# Fitting an antibody to a structural head protein

The site on this structural head protein mixes exposed aromatic and aliphatic side chains with charged groups and polar backbone. An antibody Fv must cover the greasy parts while replacing the hydrogen bonds that the polar parts make with water. All structures and effects here come from computation, not from experiment.

Target: MQHVTVKTMNSGLKVIDLDGIRLKEKNIIQLRSIMNHDAAKQSSAFMHHDSQFNNVRIEFWREPSARIISLIKDAVA

Starting antibody: VH: EVQLVQSGAEVKKPGSSVKVSCKASGYESQIINLHWVRQAPGQSLEWIGYIYDSGEMTDYNQKFKNRATLTVDNPTNTAYMELSSLRSEDTAFYYCVNIYEMQFYWGQGTLVTVSS VL: DIQLTQSPSTLSASVGDRVTITCRASESLGENQMAAFTWFQQKPGKAPKLLMYATGKLFSGVPSRFSGSGSGTEFTLTISSLQPDDFATYYCQQMYSPPLSFGQGTKVEVK

In silico complex, binder last:
Amino acid sequence: MQHVTVKTMNSGLKVIDLDGIRLKEKNIIQLRSIMNHDAAKQSSAFMHHDSQFNNVRIEFWREPSARIISLIKDAVA
Amino acid sequence: EVQLVQSGAEVKKPGSSVKVSCKASGYESQIINLHWVRQAPGQSLEWIGYIYDSGEMTDYNQKFKNRATLTVDNPTNTAYMELSSLRSEDTAFYYCVNIYEMQFYWGQGTLVTVSS
Amino acid sequence: DIQLTQSPSTLSASVGDRVTITCRASESLGENQMAAFTWFQQKPGKAPKLLMYATGKLFSGVPSRFSGSGSGTEFTLTISSLQPDDFATYYCQQMYSPPLSFGQGTKVEVK
Repeated sequence: MQHVTVKTMNSGLKVIDLDGIRLKEKNIIQLRSIMNHDAAKQSSAFMHHDSQFNNVRIEFWREPSARIISLIKDAVA
Repeated sequence: EVQLVQSGAEVKKPGSSVKVSCKASGYESQIINLHWVRQAPGQSLEWIGYIYDSGEMTDYNQKFKNRATLTVDNPTNTAYMELSSLRSEDTAFYYCVNIYEMQFYWGQGTLVTVSS
Repeated sequence: DIQLTQSPSTLSASVGDRVTITCRASESLGENQMAAFTWFQQKPGKAPKLLMYATGKLFSGVPSRFSGSGSGTEFTLTISSLQPDDFATYYCQQMYSPPLSFGQGTKVEVK
């Protein structure tokens, strides 16, 4: 089970870091789909996938909503 | 310590295409959240688009959507911006910009001159 | 799309003056003091340099005479005592809502 935690960087940027060891391809596909939802757009979310280590970082340039956090949690459950 | 090194200046004829490269050095093996911006001489900055997630996600300023193509070659950690159907008003400095934790890391710029 | 309008477009000033540049957004950028709002400095023939990010956070190495504030639709850059190195063009920029947009610039020139 992957824990989903919002971390605040020194710049004030909000991020979710997901450990690639706990991510399957279906999770990556679902996360990419979520980036097109209104909740992700309203949170100015940007997904970065490191294909070498399979790690994912989702950046939020606006405060992430409870909705987008819930969608991410469901995608990696 | 992050550096973005762009290809050299180009002189192009109207109607042709240009492809500007941007290679990241001193950075992790992948380009993350790379934007392309241009600035005509004496003018303000204009956003062209961005590419992220190892090239899986792109978006373009509507003005350029039919003429600009952003790509990444992950093995070489090099990004490319191609602009087609060039016109004289496309004469500008073209910049790649990495945005990381709200901070901007600019390439040195590539002057593209379009003249008949 | 969010338009940013700077005022003034050109500002004549002397060393030691207090300088204030205003940037107004066509839509609110939220009420968070750490809005995705950025100021750049550019000198002729050079790429823009990051000056301030997150509305009022100074980038590393930027002198403390620079300050920024704002929220919603109104943002300001202030230079408390203008120095010779500060004659340049200043641009505001937002990343609150894509596409990125930039102000038209404010040229600060010697009086």

Numbering is sequential along each chain. Each mutant is built on and compared with the incumbent, the best design so far.

## The third loops and CDR-H2

What happens with heavy-chain Y100D plus light-chain A36Y and Y96E? Tyr100 grazes target Arg57, Ala36 grazes target Trp61, and Tyr96 lies against target Arg62 while its backbone hydrogen-bonds to target Ser44.

Prediction: The mutant ranks far lower and has no reliable pose. Removing two rings while adding bulk elsewhere may spoil the fit.

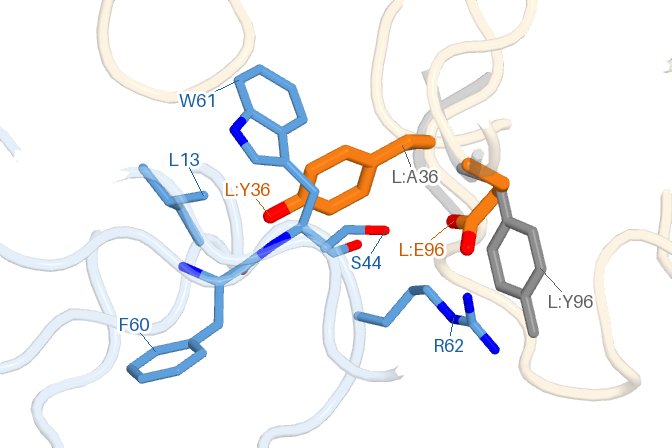
Light-chain A36Y and Y96E on the earlier pose near target Trp61 and Arg62, with old side chains gray, new ones orange and target residues blue. In every panel, a dashed line is a polar contact in that particular model; the text counts only contacts that most of the models share.

How do heavy-chain D53G and S54R fare? Asp53 forms a salt bridge with target Arg32 and bonds to the target's His49 backbone; Ser54 only brushes His49.

Prediction: The pair scores below the incumbent, with an uncertain pose. Trading negative for positive charge near target Arg32 may be unfavorable.

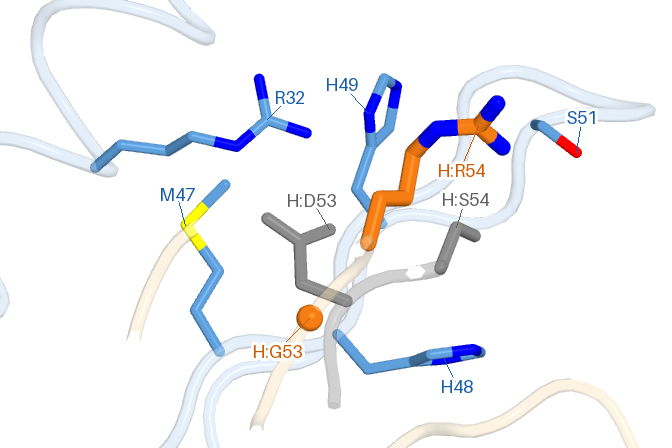
Heavy-chain D53G and S54R near target Arg32 and His49.

What does light-chain Y96D do alone, putting an acid where the ring meets target Arg62?

Prediction: It is predicted to diminish binding, and no dependable pose emerges. An opposite charge apparently cannot replace a broad ring against arginine.

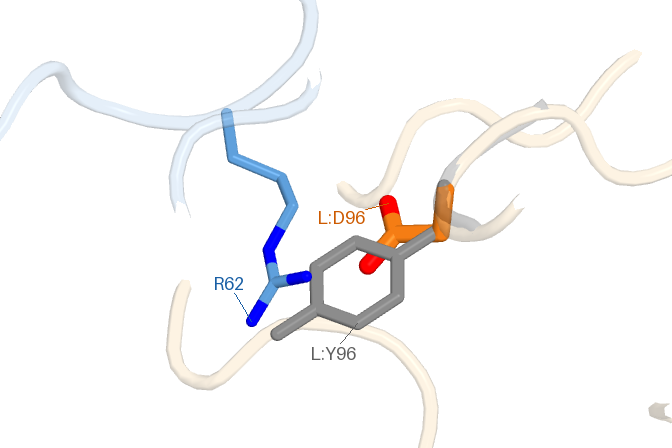
Light-chain Y96D on the earlier pose beside target Arg62.

And heavy-chain M57V, where the methionine hardly reaches target Met35?

Prediction: This mutant ranks higher and becomes the incumbent. Val57 rests on target Met35 and Asn36, so a compact, branched side chain may seat better on this helix. Heavy-chain Glu101 gains a backbone hydrogen bond to target Glu59, while heavy-chain Glu56 leaves target Arg32.

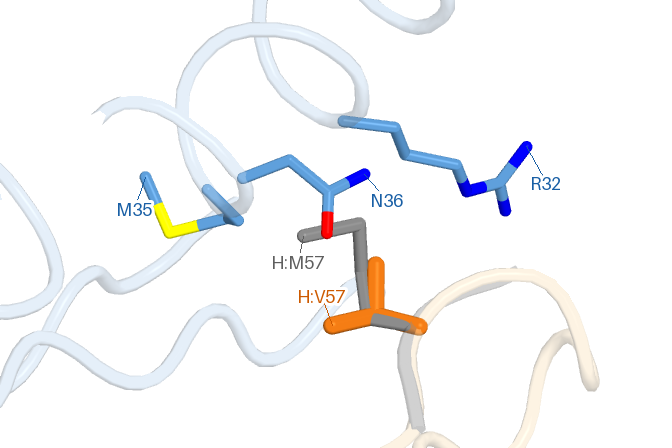
Heavy-chain M57V near target Met35 and Asn36, with the old binder laid onto the new pose.

## Around target Phe46, His48 and Trp61

What follows from heavy-chain E101F with light-chain M95V and Y96Q? Glu101 pairs with target Arg57 and bonds to Glu59, Met95 spans target Phe46 and Trp61, and Tyr96 covers target Arg62.

Prediction: A much weaker binder is expected, with no trustworthy pose. A salt bridge and two packing side chains go together, so the blame cannot be divided.

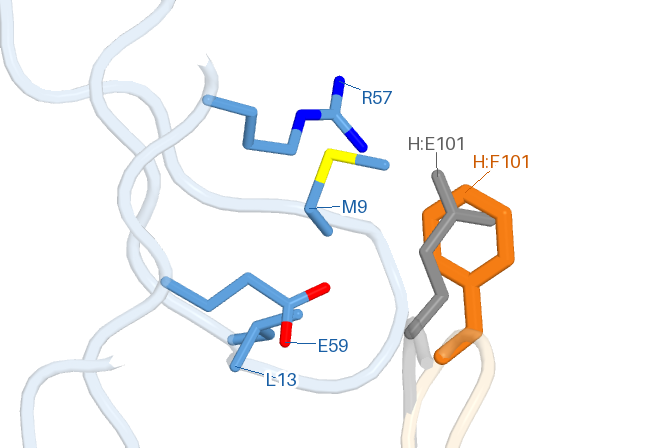
Heavy-chain E101F on the earlier pose near target Arg57 and Glu59.

What is the effect of heavy-chain Y50K, at a tyrosine that presses on target Phe46?

Prediction: It scores far below the incumbent and lacks a settled pose. Lysine probably brings charge to a spot suited to an aromatic ring.

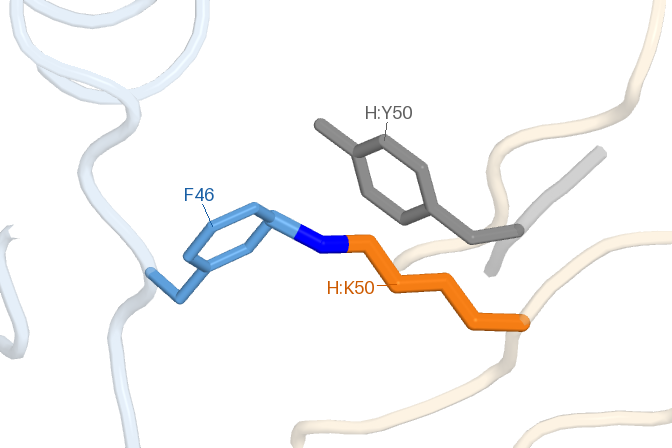
Heavy-chain Y50K beside target Phe46.

How about heavy-chain I32Y with light-chain M95I? Ile32 has no consistent contact in the incumbent, while Met95 touches target Phe46 and Trp61.

Prediction: The mutant is predicted to bind worse. Tyr32 reaches target His48, but Ile95 keeps only Trp61, perhaps lacking methionine's reach. Both contacts to target Asn36 and Glu59 gained with M57V also disappear.

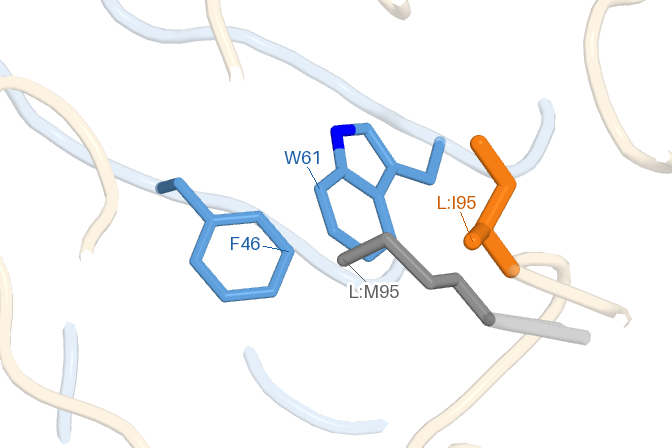
Light-chain M95I near target Phe46 and Trp61.

What comes of heavy-chain I32Y, N33W and I99L? Ile32 and Asn33 make no lasting contact, and Ile99 leans on target Trp61.

Prediction: The trio ranks far lower, and its placement is unresolved. Two large neighboring rings may crowd the interface, though the leucine could also contribute.

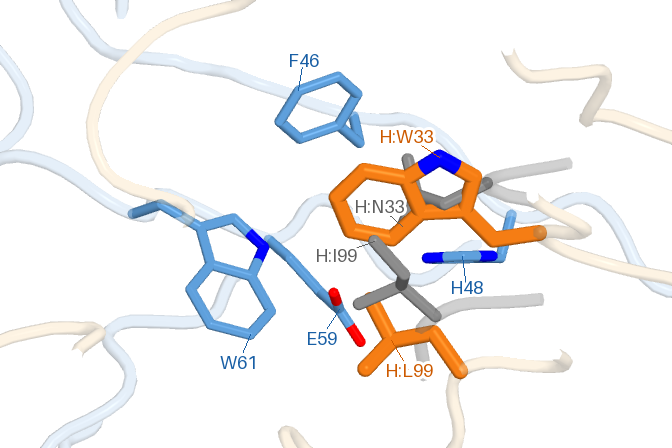
Heavy-chain N33W and I99L near target Phe46, His48 and Trp61.

What does light-chain Y96P do at the tyrosine contacting target Ser44 and Arg62?

Prediction: Binding is predicted to diminish sharply. Pro96 makes backbone hydrogen bonds to both residues but no longer packs against Arg62. As with aspartate, the missing aromatic ring is a likely cause.

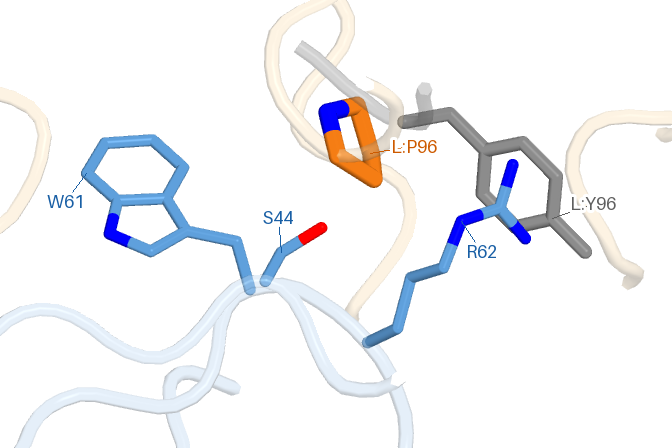
Light-chain Y96P near target Ser44 and Arg62.

How do heavy-chain I32V and light-chain Y53F compare? Ile32 has no regular partner, and framework Tyr53 rests on target Ser11.

Prediction: Together they score far below the incumbent. Val32 touches target His48 and Phe53 retains Ser11, so the contacts leave the drop unexplained.

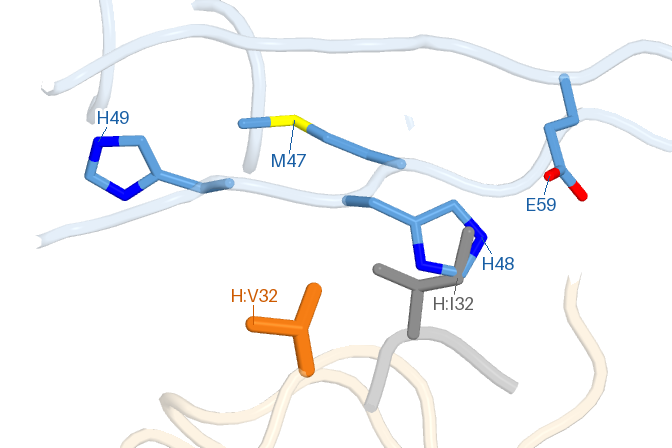
Heavy-chain I32V near target His48.

What about heavy-chain I31Y, N33Y and I99T? Of the three original residues, only Ile99 holds a steady contact, with target Trp61.

Prediction: This is expected to be a far weaker binder. Tyr31 meets target His48 and His49, and Tyr33 meets target Phe46 and His48, but Thr99 scarcely reaches Trp61. The added contacts may not repay the lost hydrophobic cover.

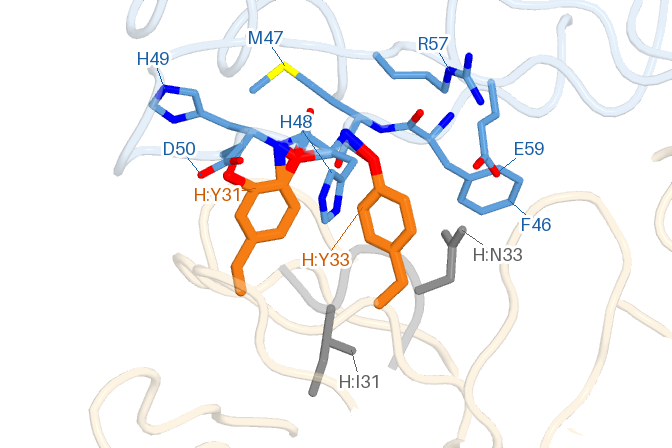
Heavy-chain N33Y and I31Y near target Phe46, His48 and His49.

Where does heavy-chain Y100P with light-chain Y96S rank? Tyr100 skims target Arg57 and Glu59, and Tyr96 contacts target Ser44 and Arg62.

Prediction: It ranks much lower. Pro100 has no stable contact, and Ser96 keeps only the backbone bond to Ser44. Despite new packing elsewhere, losing the ring at Arg62 probably hurts again, and proline may distort CDR-H3.

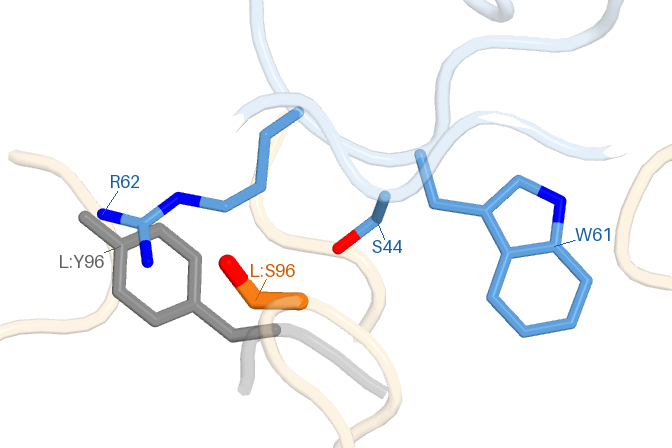
Light-chain Y96S near target Ser44 and Arg62.

## CDR-H2 and its surroundings

What results from heavy-chain I32Y and Y52I? Ile32 lacks a steady partner; Tyr52 packs against target Met47 and hydrogen-bonds to its backbone.

Prediction: The mutant is predicted to bind far worse. Tyr32 touches target His48, and Ile52 stays on Met47 without the hydrogen bond. Losing a polar contact with little in return may contribute, but neither change is isolated.

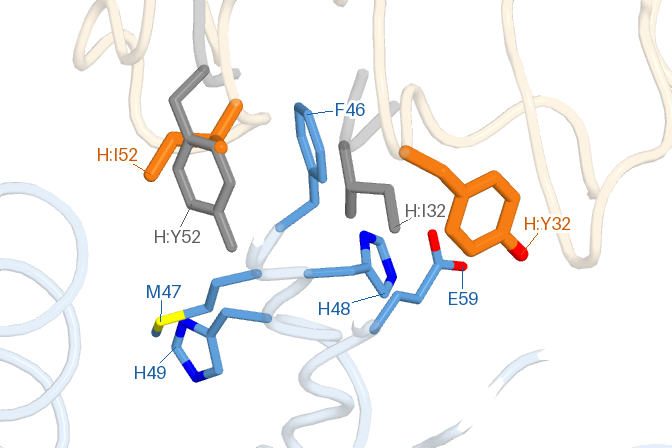
Heavy-chain Y52I and I32Y near target Met47 and His48.

And heavy-chain Y50D with Y52F, at the tyrosines facing target Phe46 and Met47 respectively?

Prediction: The pair scores well below the incumbent, by a wide margin, and yields no credible pose. Charge beside Phe46 is again suspect, and Phe52 has no hydroxyl to offer.

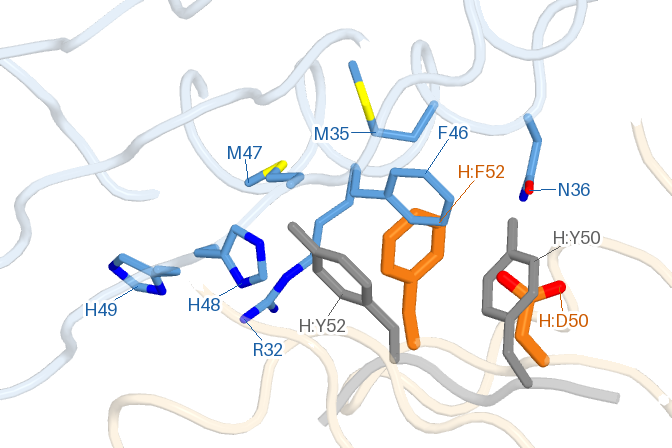
Heavy-chain Y50D and Y52F near target Phe46 and Met47.

What does heavy-chain Y50W do, setting a larger ring against target Phe46?

Prediction: It is predicted to diminish binding greatly. Trp50 still contacts Phe46, while heavy-chain Val57 loses target Asn36. The bulkier ring may displace the loop, suggesting that size matters alongside aromatic character.

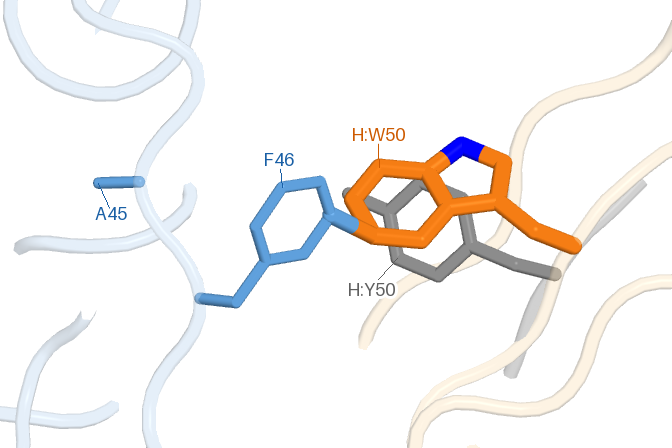
Heavy-chain Y50W near target Ala45 and Phe46.

How do heavy-chain Y52D and G55A fare with light-chain P98Q? Tyr52 engages target Met47, while Gly55 and Pro98 have no consistent contacts.

Prediction: The mutant scores above the incumbent and replaces it. Asp52 forms a salt bridge with target Arg32, Ala55 remains free, and Gln98 brushes target Lys41, Ser44 and Phe46. Target Lys41 also gains a salt bridge from heavy-chain Asp59 and a backbone hydrogen bond from heavy-chain Thr58. Better charge pairing plausibly helps, though no single change can take credit.

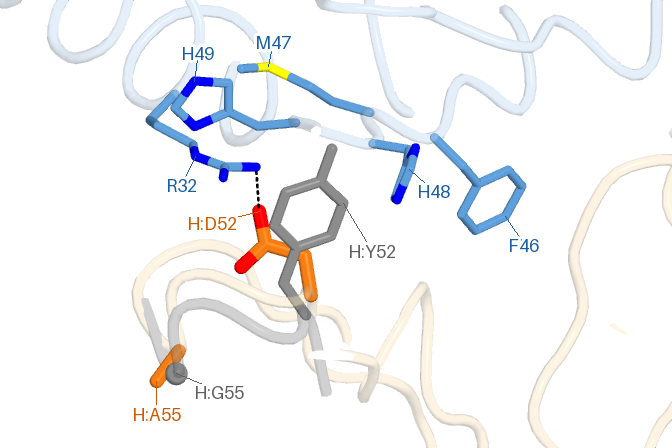
Heavy-chain Y52D and G55A near target Arg32 and Met47.

What happens with heavy-chain D53T and T58S? Asp53 bonds to target Arg32 and the His49 backbone, and Thr58 bonds through its backbone to target Lys41.

Prediction: A stronger binder is expected, and both changes are kept. Thr53 has no steady contact and heavy-chain Asp52 loses its salt bridge, but Ser58 makes backbone bonds to target Asn36 and Lys41. Heavy-chain Ser29 and Ile31 now pair backbone to backbone with target Ser51 and His49, respectively. The loops may have settled into a closer fit that outweighs the lost bridges.

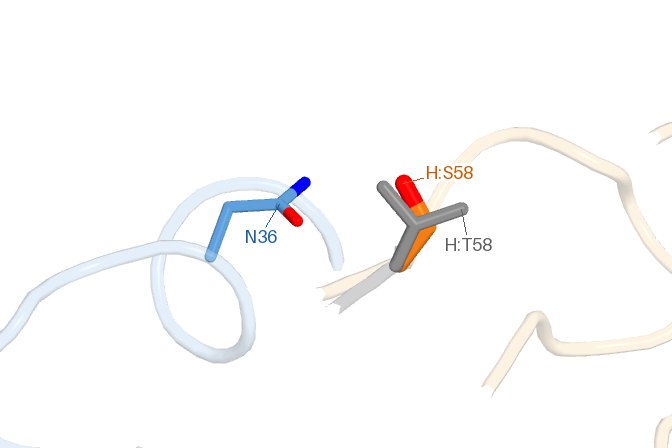
Heavy-chain T58S beside target Asn36.

## What the target wants

The best design carries heavy-chain Y52D, D53T, G55A, M57V and T58S with light-chain P98Q. It ranks far higher than the start, and its interface is modelled with confidence.

Final antibody: VH: EVQLVQSGAEVKKPGSSVKVSCKASGYESQIINLHWVRQAPGQSLEWIGYIDTSAEVSDYNQKFKNRATLTVDNPTNTAYMELSSLRSEDTAFYYCVNIYEMQFYWGQGTLVTVSS VL: DIQLTQSPSTLSASVGDRVTITCRASESLGENQMAAFTWFQQKPGKAPKLLMYATGKLFSGVPSRFSGSGSGTEFTLTISSLQPDDFATYYCQQMYSQPLSFGQGTKVEVK

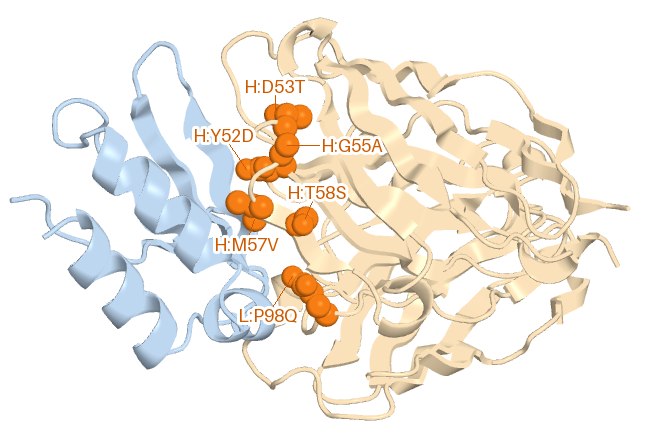
The final complex, with the target pale blue, the binder pale orange and side chains that differ from the start as orange spheres.

The predictions favor a closely fitted hydrophobic center: heavy-chain Tyr50 on target Phe46, heavy-chain Ile99 and Met102 on target Trp61, and light-chain Met95 spanning both. Light-chain Tyr96 supplies a ring against target Arg62, and compact heavy-chain Val57 suits target Met35. The two tyrosines and the valine have support from single changes; the others rest on contacts or combined changes.

Around that center, the favored design pairs heavy-chain Glu56, Asp59 and Glu101 with target Arg32, Lys41 and Arg57, respectively. Which acid serves Arg32 can vary. Backbone hydrogen bonds from CDR-H1 and heavy-chain Ser58 secure the edges.

The predictions argue against charge or extra bulk at heavy-chain position 50 and against removing the ring at light-chain position 96. Every mutant that adds aromatic residues to CDR-H1 also ranks lower, though always alongside other changes.